The target is the RNA polymerase sigma factor SigV from Lachnospiraceae, possibly a single domain of it.

Target sequence: MELEILVRKAKRGDKDAFLELMLSHKEYLYRTAYLYTRNQELACDAVQECIIKSMESIDKLKKPEFFKSWITRILINCALGELRKNKKYVQEPEWDTAERAAEETLSREEKMDLYQAIDRLDYPYKVIIIQKYFFDYKLQEIAALLDMPLGTVKVYHSRAKEKLKNYLTAE

Starting minibinder sequence: SDDDDDEKARREIKISIIILQEILKRKNLSKPVRYFTKKFIRRLREALETGKNLEYMAAAGKIIIKWLEDAIQ

Structure prediction before any mutation:
């Protein structure tokens, strides 16, 4: 089923079409939530909230081709909301990553340092870094995602990189 | 009519809770899936208790059950 056809049906209240949209994006939604929350339970909470909120508001999606950016915005807001509600439960990733990150160029400690530095970034810096470098978004796409002018996103991108550099070099 | 829609939604939510509780009885349910299922049952119970968003929560119940069935295949 083509995405735009499913989106048009879902906008008109077709629950089977909406279900298909959610199932076809299942892995993407969870992985995205997990990158923001770094916690399996908070990622699950964010995905559930995203499904509920998107079902309530899909009739407000202006064009079907914007579905992925639209659902991503809702998911990120849900994930950041879960983090705000659960700051006291910010976990060490140790027992989630007790064994190992997949082999890569970075050690386990270097990956933890990077993720901890990203976790310190506030909105919108965290969104810019995650979407740019983990999902290969262009800054124009991030500007649309955040509903910000491209020039503003360029400035924030530069600031976000500087903040990361400072966090990583400070220890 | 509105009362009838609410009562239909409540019935669907209760059925979804029963189905989700049966999913929790499965032997090979992973810890993340078990957490997800328990959390959603709590959301459904909260909807019944508050009476808010009953129709949306009834629809979400059907969707989440299918999501879970897909995840545990």
């Amino acid at each position: 089923m083509e995405l735009e056809i499913l989106v048009r049906k879902a906008k008109r209240g077709d629950k089977d079409a909406f279900l298909e949209l959610m199932l076809s994006h299942k892995e993407y939604l969870y992985r995205t939530a997990y990158l923001y929350t770094r916690n399996q339970e908070l990622a699950c909470d964010a995905v559930q909230e995203c499904i509920i909120k998107s079902m309530e508001s899909i009739d407000k999606l202006k064009k079907p081709e914007f579905f992925k950016s639209w659902i991503t915005r809702i998911l990120i807001n849900c994930a950041l909301g879960e983090l705000r509600k659960n700051k006291k439960y910010v976990q060490e990733p140790e027992w989630d990553t007790a064994e190992r990150a997949a082999e890569e160029t970075l050690s386990r400690e270097e990956k933890m340092d990077l993720y901890q530095a990203i976790d310190r970034l506030d909105y919108p810096y965290k969104v810019i870094i995650i979407q740019k470098y983990f999902f290969d978004y262009k800054l124009q796409e991030i500007a649309a995602l955040l509903d910000m002018p491209l020039g503003t996103v360029k400035v924030y991108h530069s600031r976000a990189k500087e903040k990361l550099k400072n966090y990583l070099t400070a220890e | 009519s509105d009362d009838d829609d609410d009562e239909k939604a409540r019935r669907e939510i209760k059925i979804s809770i029963i189905i989700l509780q049966e999913i929790l009885k499965r032997k090979n349910l992973s810890k993340p899936v078990r957490y997800f299922t328990k959390k959603f049952i709590r959301r459904l119970r909260e909807a019944l208790e508050t009476g808010k968003n009953l129709e949306y929560m009834a629809a979400a119940g059907k969707i989440i059950i299918k999501w879970l069935e897909d995840a545990i295949q």

Nothing here is measured in the laboratory: all structures and effects on binding are a model's predictions.

## Candidate 1: Phe36→Met

The starting design serves as the current lead. Its Phe36, on helix 2, rests against target Cys44 and Gln48 and forms a backbone hydrogen bond with the latter. The Phe36→Met variant is predicted to be a weaker binder, so the change is dropped.

The model cannot place this variant reliably. A flexible methionine may fill the site less well than a flat, rigid ring.

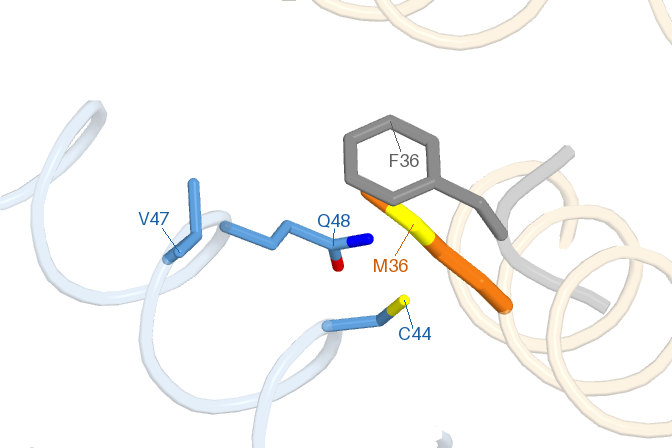
Phe36→Met beside target Cys44, Val47 and Gln48, with the old side chain gray, the new one orange and target residues blue. These views use one predicted model apiece and draw its polar contacts as dashes; the text follows the consensus of the predictions, so the two can differ.

## Candidate 2: Ala9→Tyr

Ala9, on binder helix 1, makes no lasting contact with the target. If Ala9→Tyr is introduced, predicted binding stays about the same, and the current lead stands.

Tyrosine does not engage the target either, so its extra bulk probably lies outside the interface.

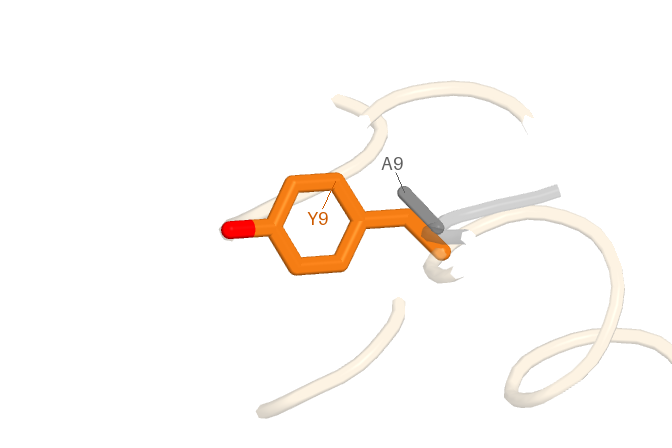
Ala9→Tyr, with no target residue near enough to show.

## Candidate 3: Phe36→Ile/Asp70→Tyr

Binder Phe36 lies against target Cys44 and Gln48, while Asp70, on binder helix 3, forms a salt bridge with target Lys26. The computed affinity of this pair trails far behind that of the current lead, and neither change is kept.

No dependable bound structure emerges. Losing the ring, the charge pair or both could be responsible.

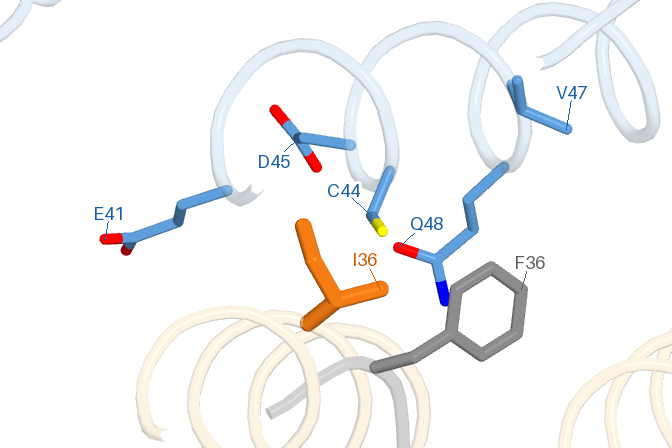
Phe36→Ile with target Glu41, Cys44, Asp45, Val47 and Gln48.

## Candidate 4: Phe40→Tyr/Ala59→Leu

Phe40, on binder helix 2, touches target Gln48, and Ala59, on binder helix 3, meets target Lys15 and Met55. In this binder, the two changes sharply reduce predicted binding and are set aside.

One adds a hydroxyl and the other hydrophobic bulk, but the modelled complex is too uncertain to show which is at fault.

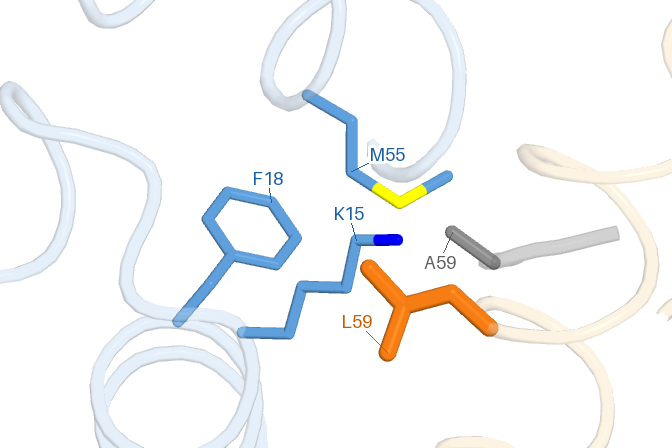
Ala59→Leu near target Lys15, Phe18 and Met55.

## Candidate 5: Tyr35→Val/Arg43→Asn

Tyr35, on binder helix 2, covers target Glu41, Cys44 and Asp45, hydrogen bonding to the last. Binder Arg43 hydrogen bonds to target Gln48 and the Asp45 backbone, and pairs with target Glu49. This variant is expected to be a far weaker binder than the current lead and is discarded.

Its position on the target is unresolved. Both replacements are shorter and uncharged, and probably cannot sustain the polar network on this acidic patch.

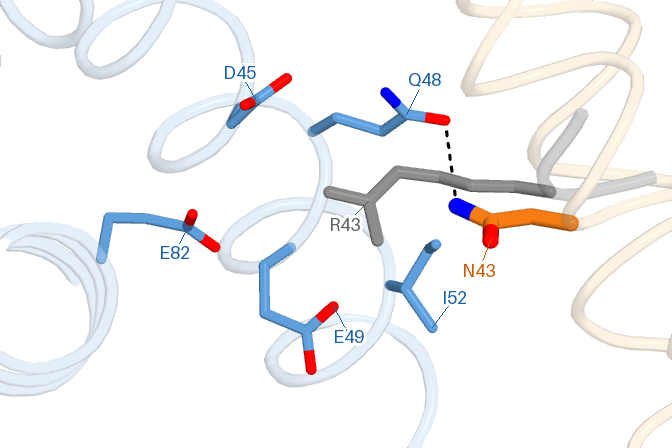
Arg43→Asn with target Asp45, Gln48, Glu49, Ile52 and Glu82.

## Candidate 6: Asn53→Lys

Asn53, in a binder loop, only grazes target Glu56. If Asn53→Lys is introduced, predicted binding improves, and this candidate becomes the current lead.

The lysine lies against target Glu56 and forms a salt bridge with it. Greater reach and a complementary charge likely turn a marginal contact into a useful one.

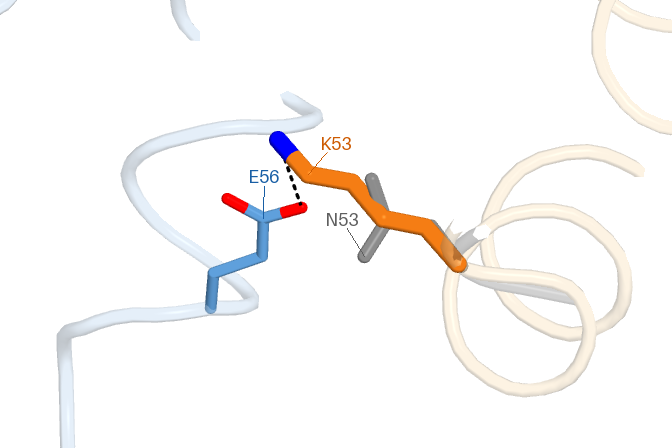
Asn53→Lys next to target Glu56.

## Candidate 7: Phe36→Val/Lys66→Glu/Asp70→Thr/Ala71→Ser

Binder Phe36 contacts target Cys44 and Gln48. On helix 3, binder Lys66 touches target Leu19, binder Asp70 meets target Leu23 and pairs with Lys26, and binder Ala71 brushes that same lysine. The modelled affinity conferred by these changes trails that of the current lead, so none is retained.

Binder Val36 keeps the backbone hydrogen bond but leans on target Cys44 and Asp45. Binder Glu66 still reaches target Leu19, and the serine settles against target Lys26, but the threonine gives up the salt bridge. Unchanged binder Tyr35 also loses its hydrogen bond to target Asp45, so the cost may be spread across several sites.

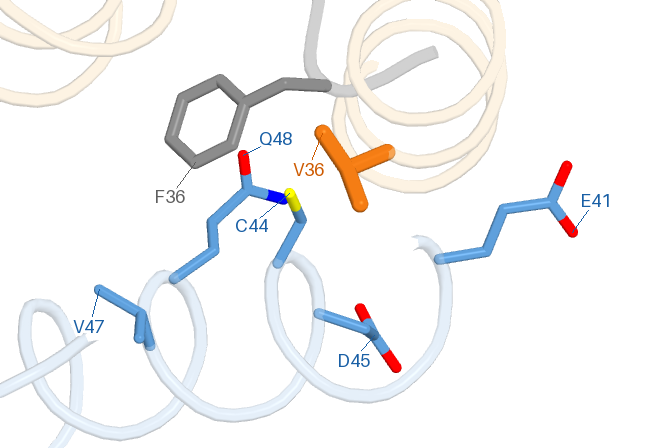
Phe36→Val among target Glu41, Cys44, Asp45, Val47 and Gln48.

## Candidate 8: Phe36→Leu

Leucine replaces the binder ring that rests on target Cys44 and Gln48. In this binder, Phe36→Leu greatly reduces predicted binding, and phenylalanine stays.

The new contacts cannot be assigned reliably, but the result suggests that hydrophobicity alone is insufficient here.

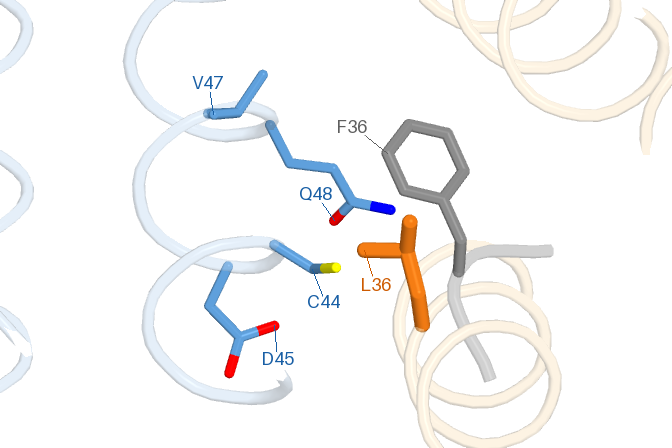
Phe36→Leu with target Cys44, Asp45, Val47 and Gln48.

## Candidate 9: Lys53→Glu/Met57→Ile

Binder Lys53 pairs with target Glu56, and Met57, on binder helix 3, touches target Ile52. The variant is computed to be a much weaker binder than the current lead and goes no further.

The model finds no convincing arrangement. Glutamate would plausibly repel target Glu56, although the branched isoleucine may also contribute.

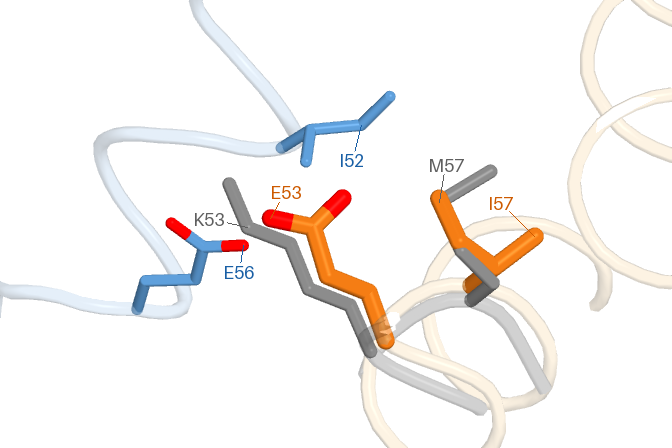
Lys53→Glu/Met57→Ile beside target Ile52 and Glu56.

## Candidate 10: Lys39→Arg/Tyr56→Ile

Lys39, on binder helix 2, forms a salt bridge with target Asp45 and touches target Gln48. Tyr56, on binder helix 3, lies over target Met55 and Glu56. If both changes are introduced, the prediction is a large improvement in binding, and both enter the current lead.

Arginine keeps lysine's partners, while isoleucine retains only target Glu56. The contacts do not explain the gain. Arginine's broad charged group may suit the aspartate better, but neither change is tested alone.

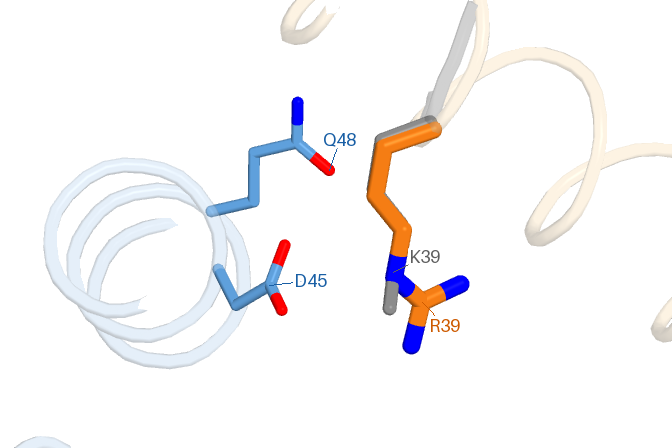
Lys39→Arg with target Asp45 and Gln48.

## Candidate 11: Pro32→Arg/Tyr35→Phe/Ala60→Met/Ile63→Ala

On helix 2, binder Pro32 touches target Gln40, and binder Tyr35 hydrogen bonds to target Asp45. On helix 3, binder Ala60 skims target Ile52 and Met55, and binder Ile63 sits against target Phe18 and Leu19. The predicted affinity of this combination falls far below that of the current lead, which stands.

The bound geometry is uncertain. Removing the tyrosine hydroxyl, shrinking a hydrophobic contact and crowding from the larger residues are all possible causes.

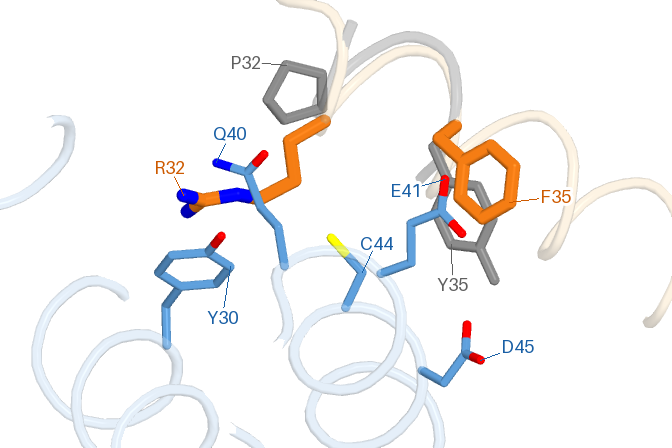
Tyr35→Phe/Pro32→Arg overlaid on the earlier design's pose, with target Tyr30, Gln40, Glu41, Cys44 and Asp45.

## Candidate 12: Phe36→Leu

Binder Phe36 still contacts target Cys44 and Gln48, now with binder Arg39 one helical turn away. In this background, Phe36→Leu strongly reduces modelled binding and is dropped.

Again no trustworthy complex results. The nearby arginine apparently does not make the ring dispensable.

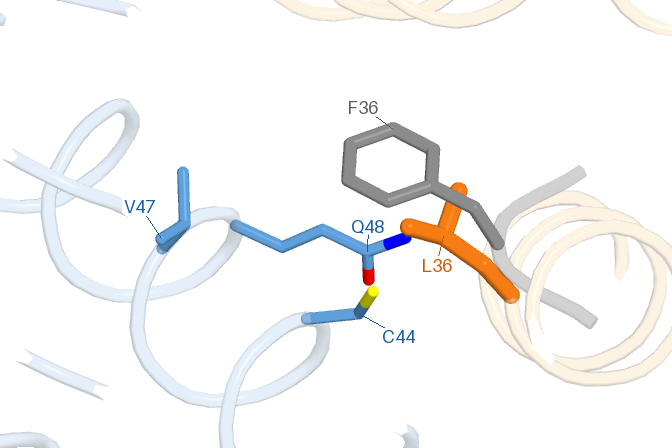
Phe36→Leu near target Cys44, Val47 and Gln48.

## Candidate 13: Pro32→Ala/Lys53→Trp/Ala60→Val/Ile64→Leu

Binder Pro32 meets target Gln40, and binder Lys53 pairs with target Glu56. Binder Ala60 lightly contacts target Ile52 and Met55, as binder Ile64 does target Gln48 and Ile51. This variant is predicted to be a far weaker binder than the current lead and is not adopted.

Valine makes firmer contact, leucine remains marginal, and alanine only brushes target Gln40 and Cys44. Tryptophan touches target Glu56 without a salt bridge, and binder Arg39 loses target Gln48. These losses may outweigh the added packing.

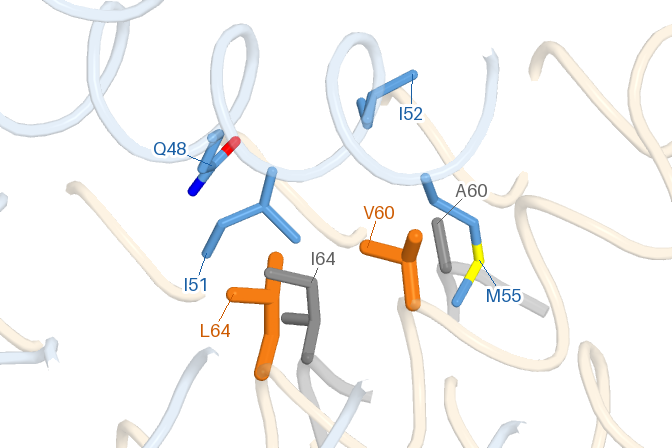
Ala60→Val/Ile64→Leu with target Gln48, Ile51, Ile52 and Met55.

## Candidate 14: Tyr35→Asp

Binder Tyr35 spans target Glu41, Cys44 and Asp45, with a hydrogen bond to the aspartate. If Tyr35→Asp is introduced, binding is expected to suffer severely, so tyrosine remains.

The model settles on no clear placement. The change removes a broad ring and puts negative charge beside acidic target residues, likely adding repulsion to lost packing.

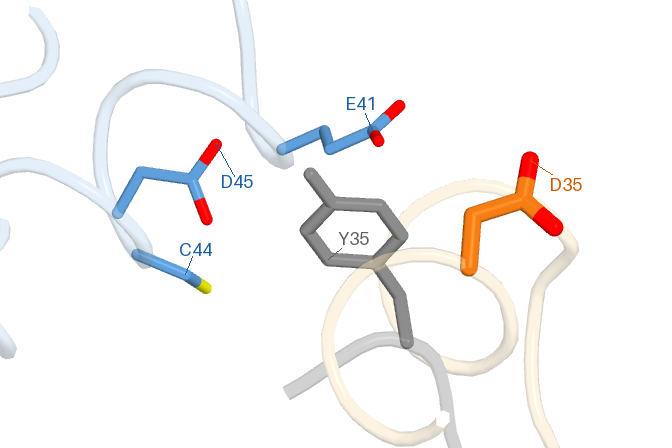
Tyr35→Asp beside target Glu41, Cys44 and Asp45.

## Candidate 15: Gln21→Arg/Pro32→Val/Ala59→Leu/Glu69→Gln

Binder Gln21, on helix 1, and Glu69, on helix 3, have no stable target partners. Binder Pro32 touches target Gln40, and binder Ala59 meets target Lys15 and Met55. The computed affinity conferred by these changes exceeds that of the current lead, and all are carried forward.

Valine adds a contact with target Tyr30, leucine keeps alanine's partners, and the other two remain unengaged. Extra hydrophobic surface may help, as may a more positive overall charge, but no single change can be credited. Ala59→Leu also appears in candidate 4, showing that a change from a losing combination can belong to a winning one.

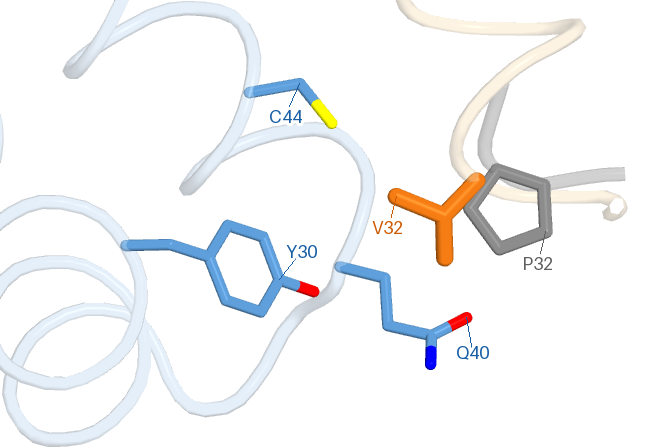
Pro32→Val with target Tyr30, Gln40 and Cys44.

## Candidate 16: Phe36→Met

In the current lead, Phe36 retains its contacts with target Cys44 and Gln48. In this binder, Phe36→Met greatly reduces predicted binding and is not kept.

Methionine preserves those contacts and the backbone hydrogen bond, but binder Val32, Tyr35 and Arg39 lose their packing against target Tyr30, Cys44 and Gln48, respectively. Binder Lys53, Ile56 and Ile63 gain contacts, apparently without compensating. The ring may help seat helix 2 as a whole.

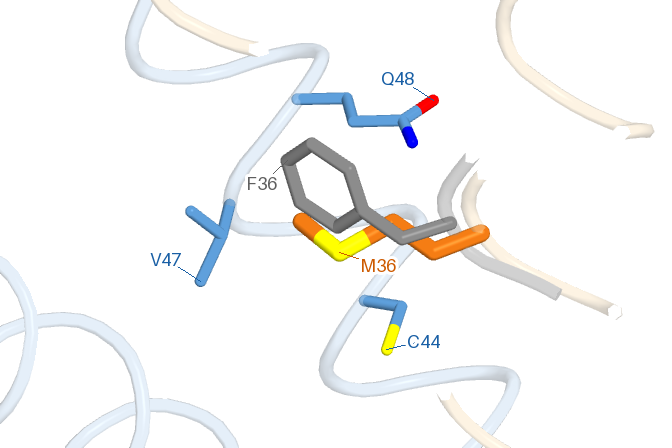
Phe36→Met next to target Cys44, Val47 and Gln48.

## What the predictions favor

The best design overall is candidate 15: SDDDDDEKARREIKISIIILREILKRKNLSKVVRYFTKRFIRRLREALETGKKLEIMALAGKIIIKWLQDAIQ

It carries Gln21→Arg/Pro32→Val/Lys39→Arg/Asn53→Lys/Tyr56→Ile/Ala59→Leu/Glu69→Gln and is predicted to bind far better than the start, through a confidently modelled interface.

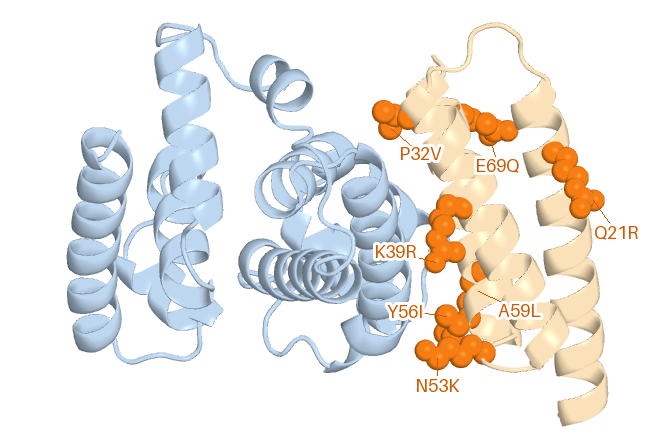
The final complex, with the target pale blue, the binder pale orange and side chains that differ from the start as orange spheres.

On binder helix 2, the predictions favor aromatic Tyr35 and Phe36 against the target stretch from Glu41 to Gln48, with binder Val32 and Phe40 alongside. They also favor complementary charges: binder Arg39, Arg43, Lys53 and Asp70 pair with target Asp45, Glu49, Glu56 and Lys26, respectively. Of these charges, only binder Lys53 has its benefit isolated.

On helix 3, binder Met57, Leu59, Ile63 and Trp67 supply hydrophobic side chains to a largely nonpolar target surface that includes Phe18, Leu19, Met22, Ile51, Ile52 and Met55. The tryptophan is never varied, so its importance is inferred from contacts alone.

The predictions argue against acidic binder residues facing target acids and against giving up salt bridges. Most consistently, they disfavor exchanging binder Phe36 for a nonaromatic hydrophobic side chain, however conservative the swap looks.